The target is an HTH luxR-type domain-containing protein from Candidatus Roizmanbacteria, possibly just one domain of it: MQVLSDKEVIIRIKNGEIDYFAHIVKRYTKRIYNYVFKKISNREDVEDIVQNSFVQLYKAVGRLDQDKQVLPYLYEIVRNEMKMFWRARKASIPLDEEIASEEKEEYPETDLIEKQLVRLPKEQRKALKLVSEGYSYKEIAKYLSRPINTVRTIIRRARLRLSKLKTHEKT

The starting binder is a 116-residue nanobody: EVQLVESGGGLVQAGGSLRLFCAASGFSIDDYLMAWLRQAPGKRREWVALIFNSFFILYADSVKDRFTISRDNAKNTVSLQMNSLKPEDTAIYFCARNFNTPNALWGQGTQVTVSS

Folding the sequences together gives this model.
Amino acid sequence: MQVLSDKEVIIRIKNGEIDYFAHIVKRYTKRIYNYVFKKISNREDVEDIVQNSFVQLYKAVGRLDQDKQVLPYLYEIVRNEMKMFWRARKASIPLDEEIASEEKEEYPETDLIEKQLVRLPKEQRKALKLVSEGYSYKEIAKYLSRPINTVRTIIRRARLRLSKLKTHEKT
Amino acid sequence: EVQLVESGGGLVQAGGSLRLFCAASGFSIDDYLMAWLRQAPGKRREWVALIFNSFFILYADSVKDRFTISRDNAKNTVSLQMNSLKPEDTAIYFCARNFNTPNALWGQGTQVTVSS
């Protein structure tokens, strides 16, 4: 019983072993479901978005760079599926213009952790967001234009500060 | 004992509908990729529908919008609803677990014949 990496799974799927895609689905379904559910509360709509996202990832497997992380790419697909969902809702439900204009292109983030994240310095907040989206420290270093050891320090300090905020509130 | 048993095949006129059932024993279908495949006389076996849990469903282009795969975890069954059947859908239909792996499990198959 061996846990295959995303890279190993993608290689097998590219070689025609399409059943291995179930490893990706099993690995990421709960995380993606919870992400979508925070922004779209109707369960059937969430399920449709998650299903469509995995189908789109499957269709894109042949184009994936095996050296890139799967989860950030899956999040991009999920965000695009949610955008299409919101566009279809506007088109099929003639909401008044006030409601429709309030659905601007800001990513809806509404949980308690996001309130705590706003209290972090901007660079620490961005680093934690990139970690949560599945980027490696090497990719984060490139994104932030910082050395990888500096990224490790930024993330460590961000986690420590977050931990102190949670402990203070429980007191 | 681990096995898959298909049922529901038969003779149907073009444009008609048929529903196939696959009863699984010895394992939970929710834990595995389940599929329907078909093999027409003289042709290679081809997958037509895949399902893994409630979040991954895929159809071959030739059956998209006509066939619907579903599962019933309480009965441990996978089904295939086939609508708008065409003569080219005539084949032996197989239910399979992890069909592309060395450990694939196959049912015995059920014949579907679509007449003009």

The site is mostly helical. The binder's CDR2 covers a largely hydrophobic patch that includes target F21, A22, V25, F54 and Y58, with E47 and Q51 alongside. CDR3 meets target G16 to D19, where a loop enters a helix. Numbering is sequential along each chain and follows no antibody scheme.

All structures, and all verdicts on whether binding rises, falls or holds, come from computation rather than measurement. Each round modifies the best design so far, called the parent sequence.

## Round 1: positions 52, 54 and 100

Replacing F with R at position 52, S with K at 54 and N with K at 100 is predicted to be strongly deleterious. In the parent sequence, F52 rests on target A22, V25 and K26, while S54 and N100 make hydrogen bonds. The variant cannot be placed reliably. Arginine may suit that greasy spot poorly, but the replacements cannot be judged separately.

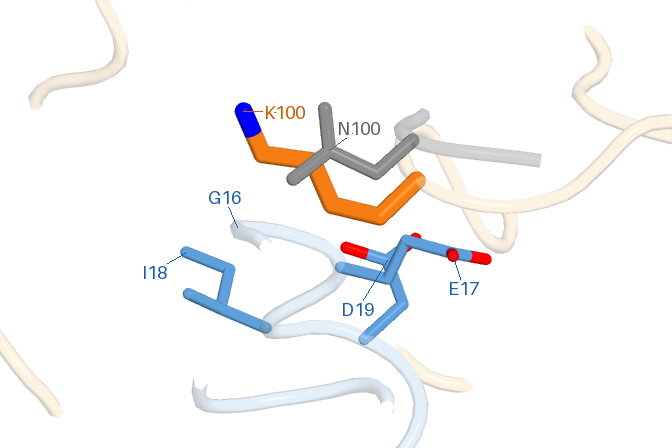
N to K at position 100, overlaid on the earlier pose near target G16 to D19, with the old side chain gray, the new one orange and target residues blue. The close-ups each come from a single predicted structure, whose polar contacts are dashed; some don't hold up in repeat predictions, and the text doesn't count them.

## Round 2: positions 56 and 58

With F to Y at position 56 and L to M at 58, the design underperforms badly in silico. Binder F56 normally nestles among target F21, V25, F54 and Y58, and binder L58 also touches that tyrosine. No dependable complex emerges, perhaps because a hydroxyl is costly to bury there.

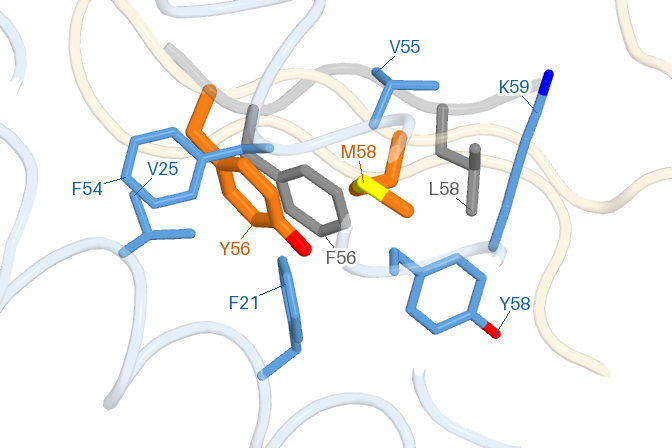
F to Y at 56 and L to M at 58, with target F21, V25, F54, V55, Y58 and K59.

## Round 3: positions 55, 58 and 100

Changing F to W at position 55, L to E at 58 and N to L at 100 makes the modelled interaction much weaker, leaving the binding mode uncertain. Binder F55 fits against target T29, Y33, E47, V50 and F54, where tryptophan could be too bulky. Charging position 58 or removing the polar side chain at 100 could equally be responsible.

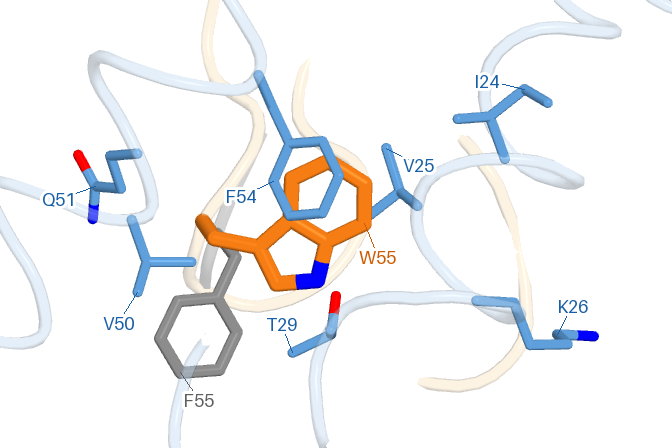
F to W at 55, overlaid on the earlier pose near target V25, T29, V50, Q51 and F54.

## Round 4: positions 52 and 99

F to S at position 52 with F to Y at 99 is computed to be highly unfavorable. No convincing arrangement is found. Serine probably cannot cover target A22 and V25 as the ring does, and the effect of a hydroxyl at 99, beside target I18 and D19, is unresolved.

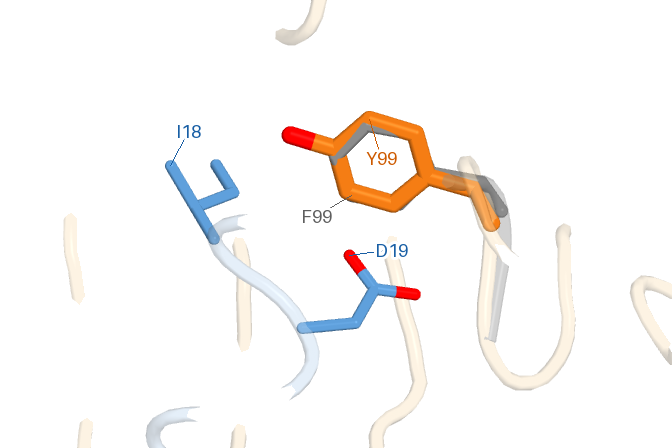
F to Y at 99, overlaid on the earlier pose beside target I18 and D19.

## Round 5: positions 52, 99 and 100

A variant with F to Y at position 52, F to P at 99 and N to G at 100 is predicted to bind far more weakly. Its placement is unreliable. Binder F99 and N100 both hydrogen-bond to target D19 through their backbones. Proline has no amide hydrogen and glycine adds flexibility, so CDR3 may lose that grip.

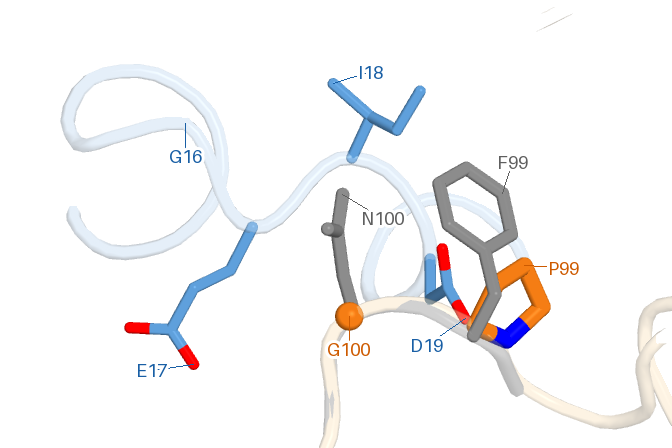
N to G at 100 and F to P at 99, overlaid on the earlier pose near target G16 to D19.

## Round 6: positions 54 and 56

Pairing S to L at position 54 with F to Y at 56 greatly underperforms in silico. The parent sequence has a backbone hydrogen bond from S54 to target Q51, but this variant yields no trustworthy contacts to compare. Tyrosine at 56 now appears in two large setbacks, which makes it suspect, though neither isolates it.

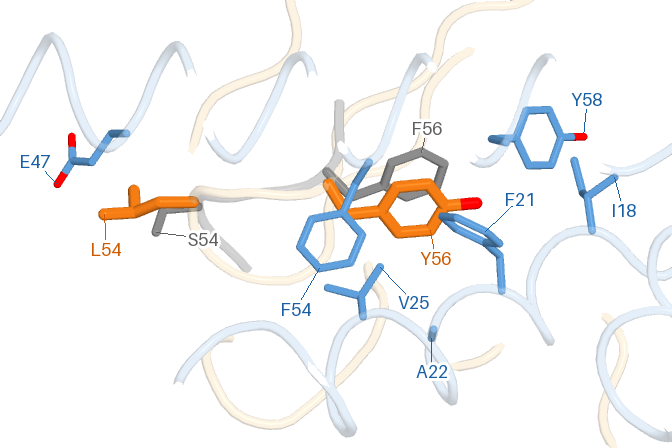
F to Y at 56 and S to L at 54, with target F21, V25, E47, F54 and Y58.

## Round 7: position 50

On its own, L to S at position 50 is predicted to be severely deleterious. Binder L50 only grazes target I18, so contacts do not explain why the complex becomes uncertain. The leucine may support the binder's own loops. The starting design remains the parent sequence.

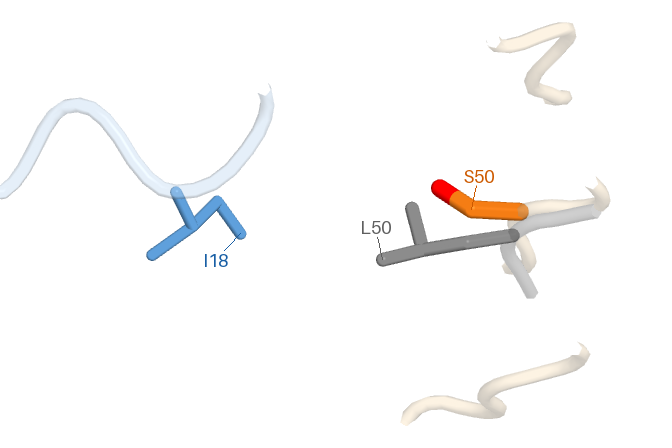
L to S at 50, beside target I18.

## Round 8: position 54

With S to K at position 54, the modelled interaction gets stronger. The backbone hydrogen bond to target Q51 gives way to packing and a salt bridge with target E47, and binder T101 gains contact with target Y20. Lysine's reach and positive charge plausibly suit this acidic edge, so round 1's trouble likely lay with its companions. K54 joins the parent sequence.

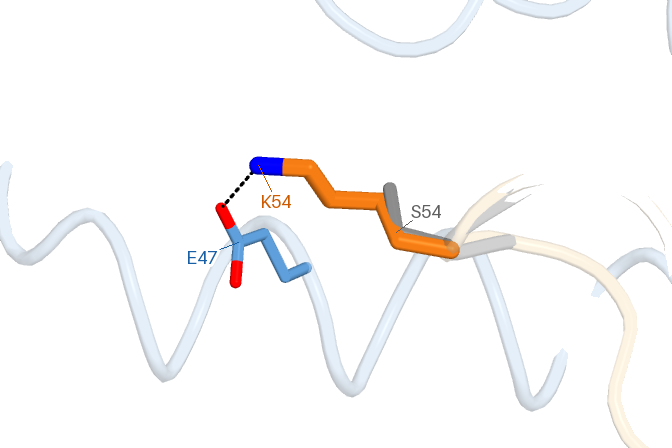
S to K at 54, beside target E47.

## Round 9: positions 52 and 55

F to L at position 52 plus F to V at 55 is computed to be very unfavorable and is not kept. The binder finds no well-defined position. Both side chains remain hydrophobic, suggesting that size and shape matter in at least one of these spots, which span target A22 to F54.

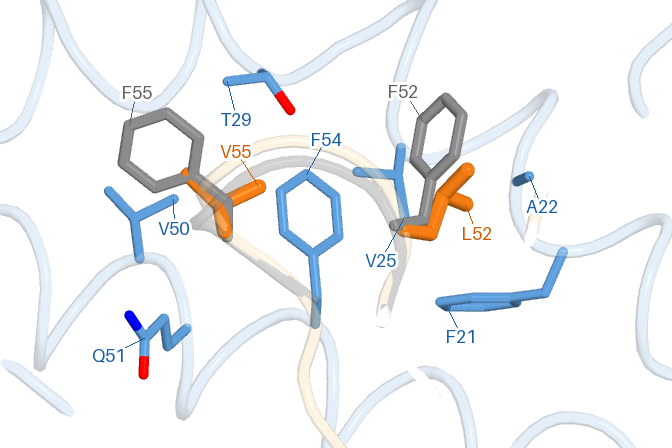
F to V at 55 and F to L at 52, overlaid on the earlier pose near target A22, V25, T29, V50 and F54.

## Round 10: positions 98 and 101

The combination of N to G at position 98 and T to L at 101 outperforms the parent sequence in silico. Position 98 only brushes target D19 before and after. Leucine at 101 covers target D19 as well as Y20, and binder F56 picks up target V55. Broader packing may explain the gain, though glycine could contribute. Both replacements carry forward.

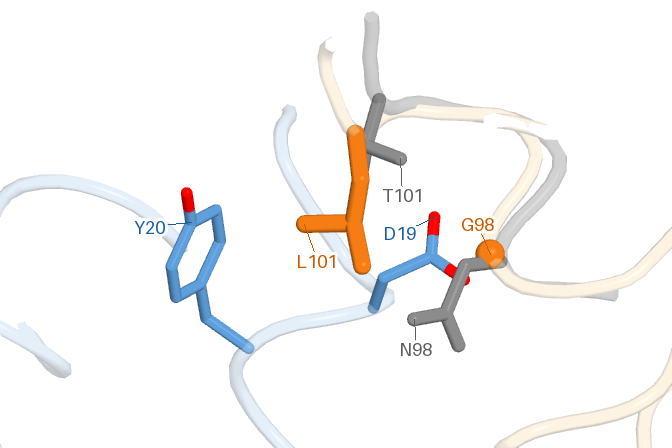
T to L at 101 and N to G at 98, with target D19 and Y20.

## Round 11: positions 33, 100 and 101

Replacing L with P at position 33, N with D at 100 and L with G at 101 is predicted to weaken binding sharply. No credible complex results, and the variant is dropped. Both leucines lie against target D19 in the parent sequence, and the new aspartate may be repelled by target E17 and D19.

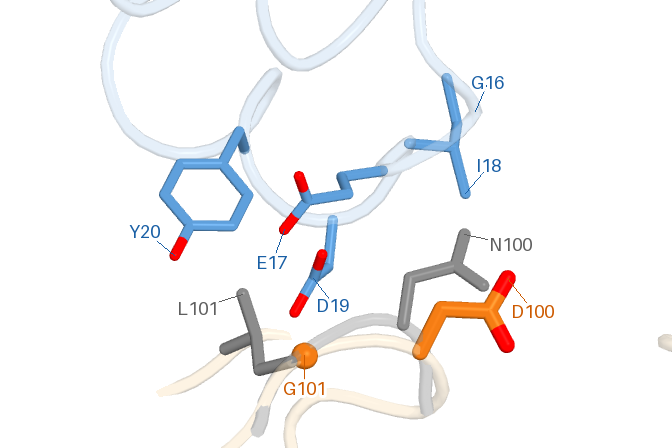
N to D at 100 and L to G at 101, with target G16 to Y20.

## Round 12: positions 52, 53 and 58

After F to L at position 52, N to M at 53 and L to V at 58, the modelled interaction gets weaker. Position 52 keeps target A22 and V25 but loses K26, which binder M53 now touches. Binder V58 reaches target V55 as well as Y58, and binder D31 and G98 gain backbone hydrogen bonds. However, binder F55 loses target F54, and this looser aromatic packing may outweigh the additions. The parent sequence stands.

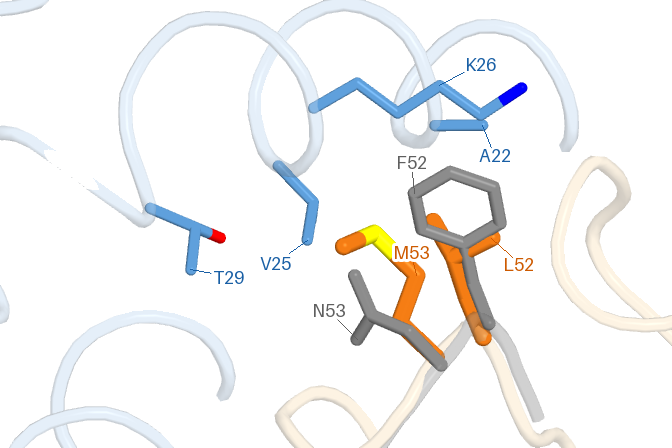
F to L at 52 and N to M at 53, with target A22, V25, K26 and T29.

## Round 13: positions 52, 57 and 100

With F to Y at position 52, I to W at 57 and N to S at 100, the design is predicted to bind much more tightly. Y52 preserves the phenylalanine's contacts. Where isoleucine hardly reached the target, W57 lies against target Q51 and makes a backbone hydrogen bond to it.

S100 gives up the bond to target G16 but hydrogen-bonds to the backbone of target I18 and D19 and to the D19 side chain. Binder G98 also bonds to D19 and L101 reaches target E17, while L50 loses target I18. A small hydroxyl may let CDR3 sit closer, although credit cannot be divided. All three replacements enter the parent sequence.

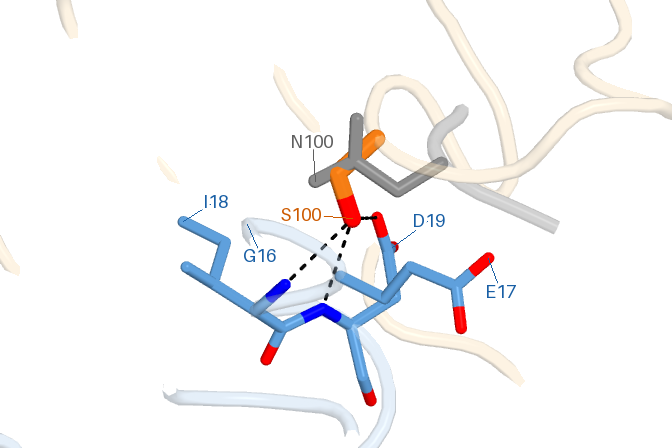
N to S at 100, with target G16, E17, I18 and D19.

## Round 14: positions 98 and 101

G to P at position 98 with L to T at 101 is predicted to be markedly deleterious and is discarded. Proline touches target D19 but lacks glycine's backbone hydrogen bond, and threonine retains only faint contact with target E17. Binder W47 gains target I18, but F99 loses it, and S100 loses its bonds to the target backbone. The loop appears to shift as a whole.

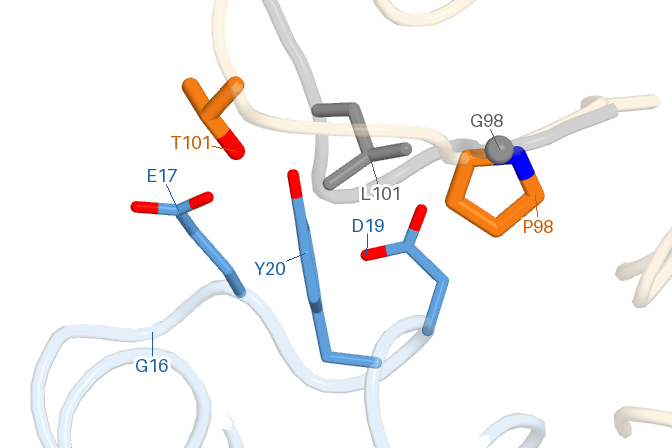
L to T at 101 and G to P at 98, with target G16, E17, D19 and Y20.

## Round 15: positions 100 and 101

Changing S to G at position 100 and L to A at 101 underperforms heavily in silico. Serine's hydrogen bonds and leucine's packing across target E17, D19 and Y20 dwindle to glancing contacts. The smaller residues probably leave too little to hold this edge.

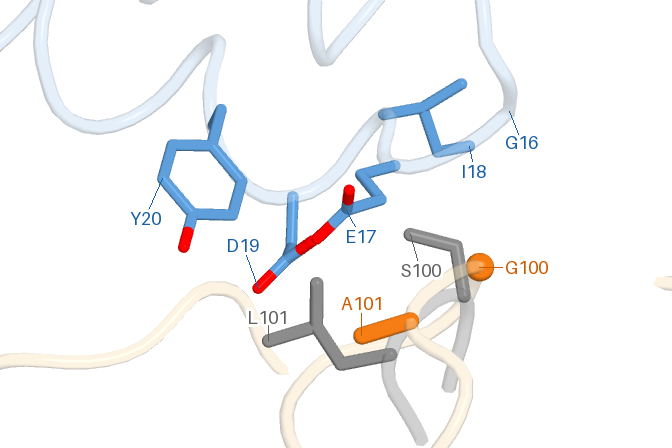
S to G at 100 and L to A at 101, with target G16 to Y20.

## What this target wants

The best design comes from round 13 and is predicted to bind far more tightly than the start, with a confidently modelled interface: EVQLVESGGGLVQAGGSLRLFCAASGFSIDDYLMAWLRQAPGKRREWVALIYNKFFWLYADSVKDRFTISRDNAKNTVSLQMNSLKPEDTAIYFCARGFSLPNALWGQGTQVTVSS

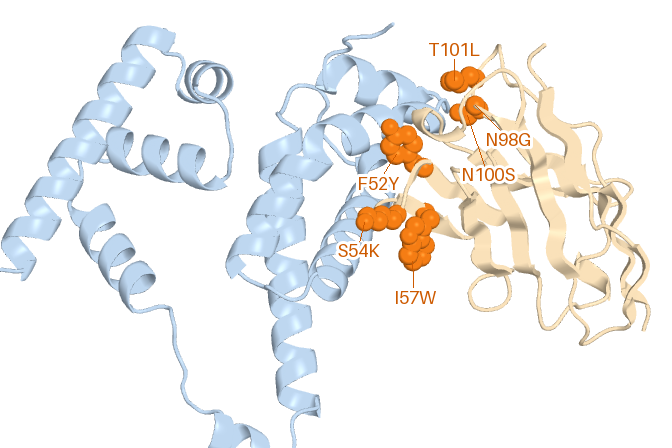
The final complex, with the target pale blue, the binder pale orange and side chains that differ from the start as orange spheres.

In CDR2, the predictions favor aromatic rings on the helical patch: tyrosine or phenylalanine at binder position 52 and phenylalanine at 55 and 56, flanked by leucine at 58. They also favor lysine at 54 opposite target E47, and tryptophan at 57 against target Q51.

In CDR3, they favor hydrogen bonding around target D19: glycine at 98 and phenylalanine at 99 offering their backbones, a small polar serine at 100, and leucine at 101 covering target E17, D19 and Y20.

They argue against shrinking the CDR2 rings, tyrosine at 56, proline at 98 or 99, and glycine or a charge at 100. Small residues at 101 and serine at 50 also fare poorly. Only the replacements to lysine at 54 and serine at 50 were tested alone, so the other preferences are inferred from combinations.